# Side-chain swaps in a nanobody against 5-formyltetrahydrofolate cyclo-ligase

The target was 5-formyltetrahydrofolate cyclo-ligase from Micrococcales.

Target sequence: MSGTVQPYPVPHSGQDVGEAKDALRAAIRAEREKRSPRVRARAGADLAQVVGDLPQVREARCVAAYVSRPTEPDTLPLLEMLAGRGVRVLLPVLGSGLQRDWAWFTTADDLQVRAPGRPPEPGGPTLGAGALVEAEAIVAP

Starting nanobody, numbered sequentially along the chain: QVQLVESGGGLVQAGGSLRLSCAASGSISSFNITGWYRQAPGKQRELVAAIYRDGPIIYADSVKGRFTLSRDNAKNTVYLQMNSLKPEDTAVYYCNVVLYRQYWGQGTQVTVSS

The predicted pose of the binder on its target:
């Protein structure tokens, strides 16, 4: 192990290894949150290019996707690229009883912050959990 | 470059009707998404009604049943028929289209008095 090898890496039990993995994940997440908006925007443009060129996405007329967390590459460039191609985009929303539901993406200006810490959601009506059947491709984290 | 010109806004009493028009340069049949959005003072711009080229037509819950979005491809014009207007509908209304990127109109004020 190089670069990330702990100076005292003696796994005593599975708990010690799990705790080390959790700490590493937290450190990576914290570092991503420090990245400048310019770096995040560039990563988002790269994501849109790569995902948008996948055959399954290029051929789809309807794609289910997501709005990324601040610690992830920005998915908005991808969503806008898909809309600009005439691809219908489904985004997850929190339905009644905290169940996963779906709504149509239209523009970024319609994405509403419903609760702190949750990704913004489209402002239009919820379609029901079954709307995902319309998706010919699914883009997940 | 797509240019959008909204018209038809104004002052109306609650329960009244208005029809907004959005004249577009170029062919509206080629737009991937066409719609109306509104922004009240101090609030975020929100969807009113939009249509993907091949469907569906999307209405905000607050306007469903009262507002109707339509298009006239021959005139390259998008309409928003607004019936049973409420004071809560008071806002600047914007036309938006997506072709390869999005374009916005300048907005038209709608004021509904009680």

All structures and binding effects described here were computed, and none was measured.

## 1. Position 98

The first candidate swapped V to N at position 98 in CDR3, and the modelled interface improved. Valine had packed against target A83, whereas asparagine only grazed A83 and G84. Binder D61 lost contact with target P125, but binder Y100 gained a backbone-to-backbone hydrogen bond with target G84, which may explain the benefit. This became the current lead.

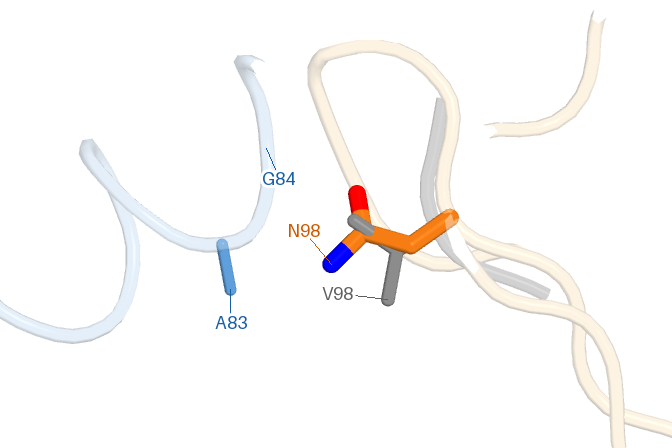
V to N at position 98 near target A83 and G84, with the old side chain gray, the new one orange and target residues blue. In every panel, a dashed line is a polar contact in that particular model; only those that persist from model to model count as bonds in the text.

## 2. Positions 58 and 100

With I to F at position 58 and Y to I at position 100, predicted affinity fell sharply. No reliable pose emerged. In CDR2, I58 had rested against target W104 and P125, where a rigid ring may fit poorly, but either swap could have been responsible.

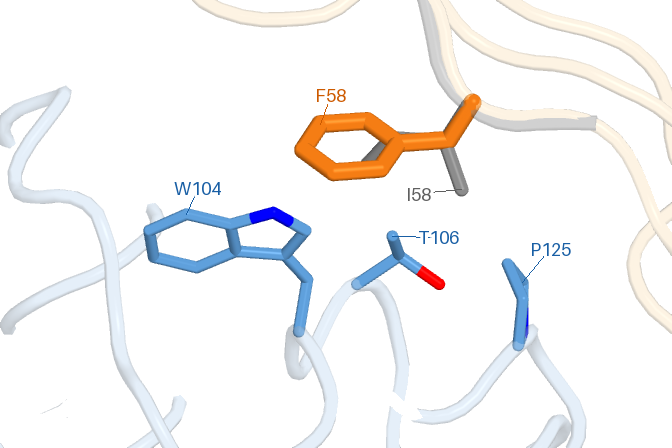
I to F at position 58, overlaid on the earlier pose, with target W104, T106 and P125.

## 3. Position 102

Swapping Q to P at position 102 raised predicted affinity. Glutamine had packed against target T107, and proline made no lasting contact, but binder I33 now packed against target T106. Proline restricts the backbone, so it may have helped by shaping CDR3. The swap joined N98 in the current lead.

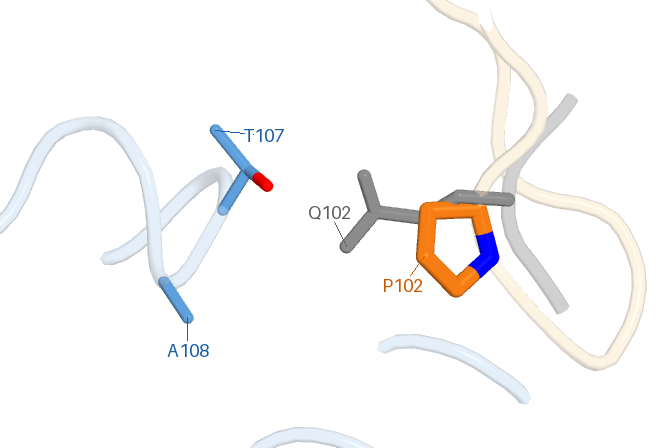
Q to P at position 102, with target T107 and A108.

## 4. Positions 52 and 100

Y to E at position 52 came with Y to Q at position 100, and the modelled interface deteriorated severely. The nanobody could not be placed with confidence. In CDR2, Y52 had packed against target R88 and W104 and hydrogen-bonded to the backbone of V89 and F105. Glutamate might pair with arginine, but lacks a ring's broad packing surface. The second swap left the cause uncertain.

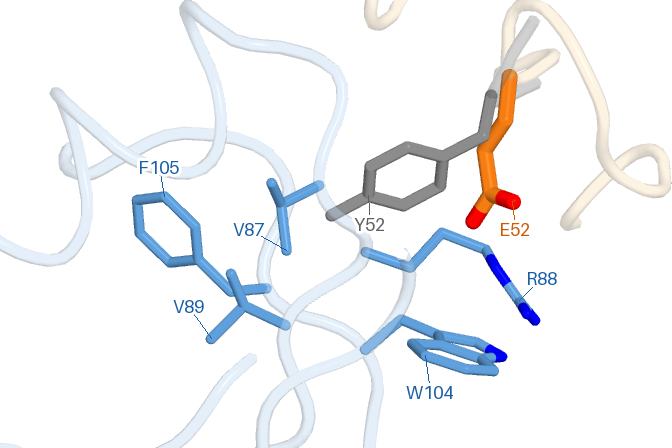
Y to E at position 52, overlaid on the earlier pose, with target R88, V89, W104 and F105.

## 5. Positions 52 and 98

Predicted affinity fell for Y to F at position 52 combined with N to A at position 98. The nanobody adopted a different pose: F52 lay against target L47 and V50, away from R88 and W104, while A98 met target D46 instead of A83 and G84. These contacts did not reveal which swap had prompted the move.

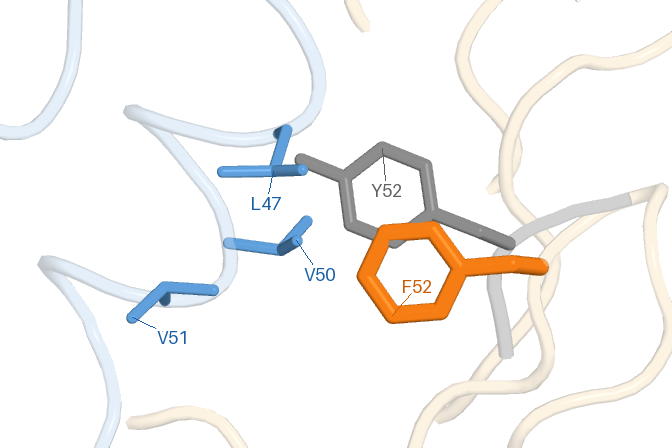
Y to F at position 52, with the old binder overlaid on the new pose beside target L47, V50 and V51.

## 6. Positions 52 and 98

Pairing Y to F at position 52 with N to G at position 98 brought a steep fall in predicted affinity. There was no dependable pose. This candidate differed from the previous one only by glycine in place of alanine, so extra flexibility in CDR3 may have added to the damage.

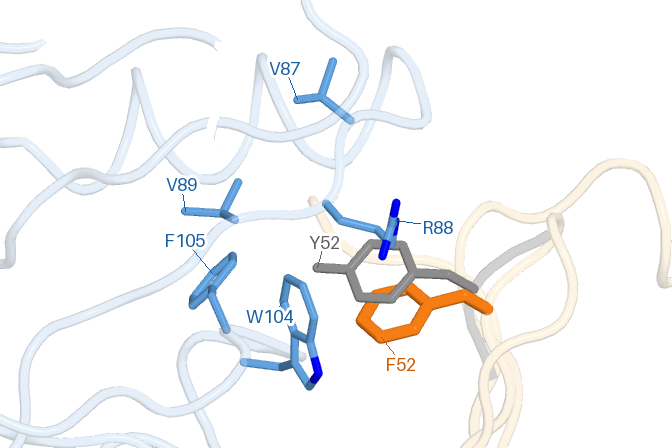
Y to F at position 52, with target R88, V89, W104 and F105.

## 7. Position 99

After L to A at position 99 in CDR3, the modelled interface deteriorated. Neither residue touched the target consistently, so the contacts offered no explanation. Leucine may have supported the loop's own structure.

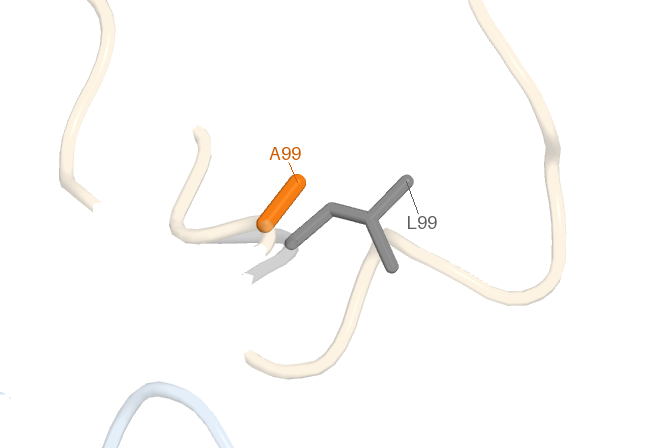
L to A at position 99, with no target residue near enough to be drawn.

## 8. Positions 50 and 100

The next candidate carried A to G at position 50 and Y to R at position 100, and predicted affinity fell a long way. Its placement was uncertain. A50 in CDR2 had only brushed target T106, and Y100 had bonded to target G84 through its backbone, which arginine could also do in principle. An altered loop shape was a possible cause.

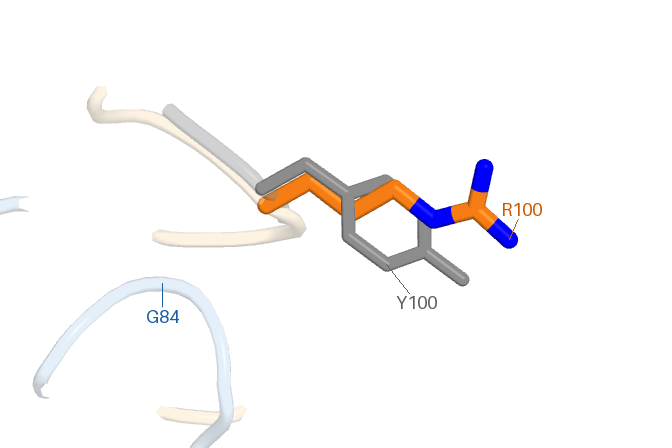
Y to R at position 100, with target G84.

## 9. Positions 50 and 56

A to G at position 50, this time with P to N at position 56, made the modelled interface deteriorate drastically. No convincing pose was found. Binder P56 had packed against target W104, and asparagine offered less nonpolar surface for that ring. Both swaps could also have loosened CDR2, and their effects were inseparable.

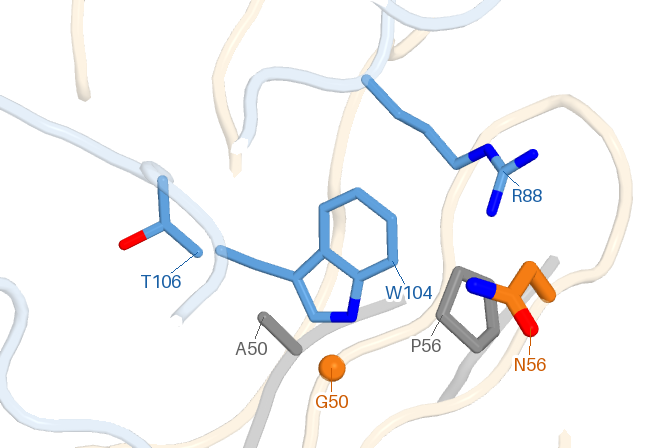
P to N at position 56 and A to G at position 50, with target R88, W104 and T106.

## 10. Position 33

Predicted affinity dropped steeply with I to N at position 33 in CDR1. The model gave no trustworthy pose. Isoleucine had packed against target T106, and an amide of similar size was probably a poor substitute for its hydrocarbon surface.

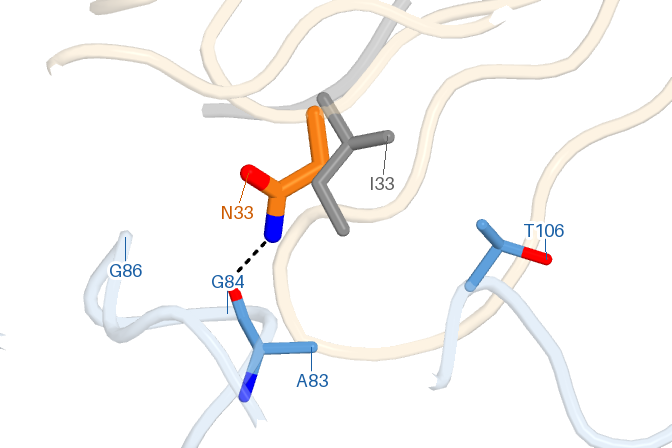
I to N at position 33, with target A83, G84, G86 and T106.

## 11. Position 52

On its own, Y to R at position 52 caused a major deterioration of the modelled interface. A well-defined pose was lost. Arginine would put a positive charge beside target R88 while removing the ring that packed against R88 and W104. The site appeared to prefer an uncharged aromatic residue.

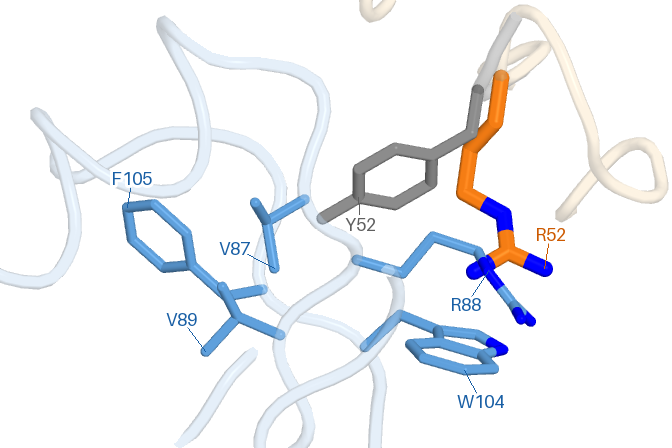
Y to R at position 52, overlaid on the earlier pose, with target R88, V89, W104 and F105.

## 12. Position 33

When the swap was I to T at position 33, predicted affinity fell heavily. Again no pose was reliable. Threonine keeps isoleucine's branching but is shorter and more polar, suggesting that branching alone could not sustain the packing against target T106.

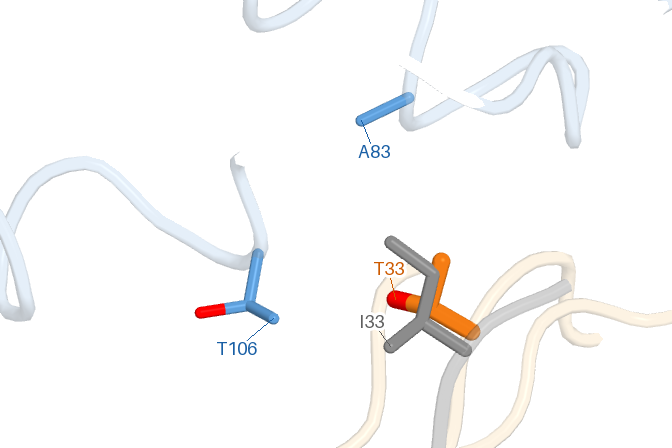
I to T at position 33, with target A83 and T106.

## 13. Positions 32 and 98

This candidate swapped N to Q at both positions 32 and 98, and the modelled interface deteriorated. In CDR1, N32 had hydrogen-bonded to the target's G84 backbone and packed against G86; Q32 packed against R85 and G86 without that bond. Q98 grazed target T106 instead of A83 and G84. The longer amides may have overreached, though neither was tested alone.

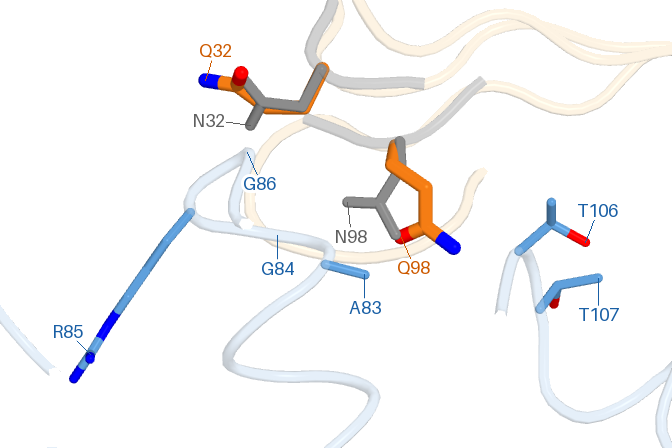
N to Q at positions 32 and 98, with target A83, G84, R85, G86 and T106.

## 14. Position 33

I to Q at position 33 produced a large fall in predicted affinity. Glutamine only skimmed target A83 and T106. Binder Y37 gained packing against T106, but binder R45 lost its backbone hydrogen bond to target Q112, and the nanobody's own W104 lost contact with target D109. Together, the three polar replacements pointed to a need for hydrophobic bulk here.

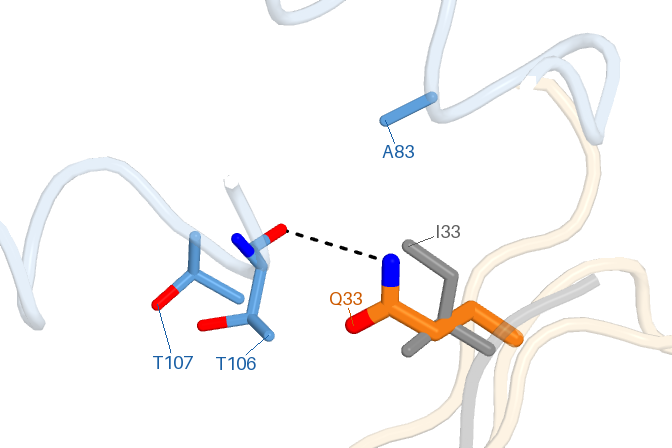
I to Q at position 33, with target A83, T106 and T107.

## 15. Positions 52 and 56

With Y to F at position 52 and P to L at position 56, the modelled interface improved. F52 kept the packing against target R88 and W104 while giving up tyrosine's hydrogen bonds. L56 reached both residues, where proline had reached only W104.

Binder N32 gained a hydrogen bond to the target's A83 backbone, and binder Q44 and R45 gained packing against target Q112 and D109, respectively. Binder Y100 lost its bond to target G84. Broader nonpolar packing may have outweighed the lost bonds, although neither swap could take sole credit. Both entered the current lead.

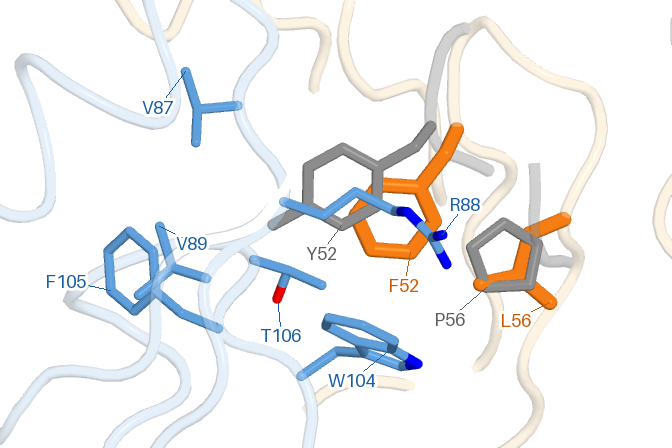
Y to F at position 52 and P to L at position 56, with target R88, V89, W104 and F105.

## 16. Positions 56 and 59

Predicted affinity fell with L to V at position 56 and Y to W at position 59. The shorter valine scarcely reached target R88 and W104, and binder R45 lost its packing against target D109. Position 59 only grazed target P125 with either ring. Reduced reach at 56 was a plausible cause, but was not isolated.

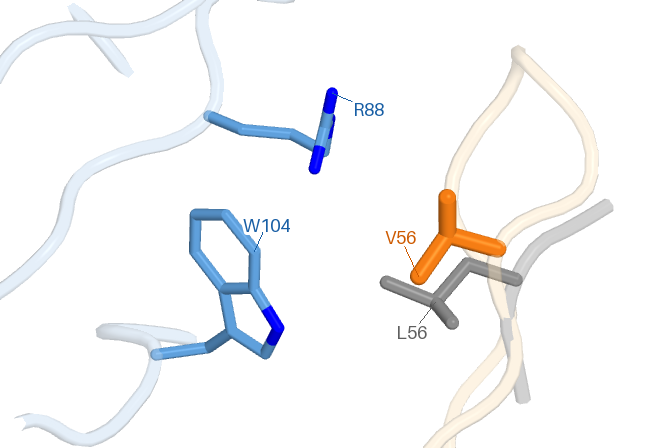
L to V at position 56, with target R88 and W104.

## The final design

Candidate 15 was the best overall, with predicted affinity far above that of the starting nanobody. It carried F52, L56, N98 and P102.

Final sequence: QVQLVESGGGLVQAGGSLRLSCAASGSISSFNITGWYRQAPGKQRELVAAIFRDGLIIYADSVKGRFTLSRDNAKNTVYLQMNSLKPEDTAVYYCNVNLYRPYWGQGTQVTVSS

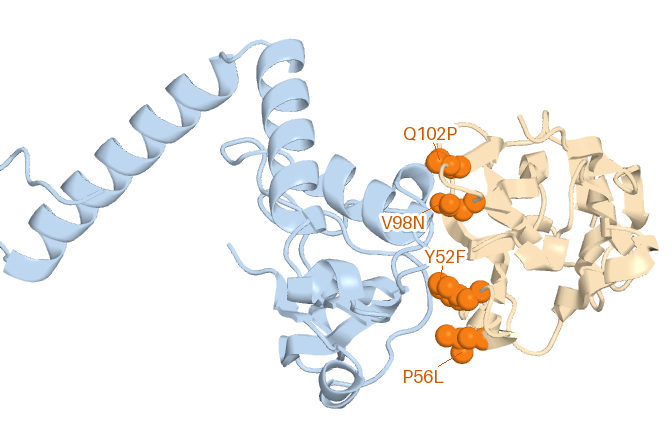
The final complex, with the target pale blue, the binder pale orange and side chains that differ from the start as orange spheres.

## What the predictions favor

The predictions favored nonpolar CDR2 packing on the target's strand residues R88 and W104: an aromatic ring at binder position 52, with no need for a hydroxyl alongside L56, and I58 spanning target W104 and P125. Binder D54 added a salt bridge to R88. In CDR1, they favored hydrophobic I33 against target T106 and a short amide at 32 bonding to the A83 and G84 backbone.

The framework, never varied, held the target's T106 to Q112 stretch. Binder Y37 hydrogen-bonded to T106, Q44 to the L111 backbone and L47 through its own backbone to D110. Binder R45 formed a salt bridge with D109, and binder W104 packed against T107 and D109. In CDR3, N98, L99 and P102 were preferred despite little direct contact.

The models argued most clearly against polar residues at 33, arginine at 52 and alanine at 99. Glutamate at 52, glycine at 50 or 98 and replacements for Y100 also warranted caution, although these were only tried alongside other swaps.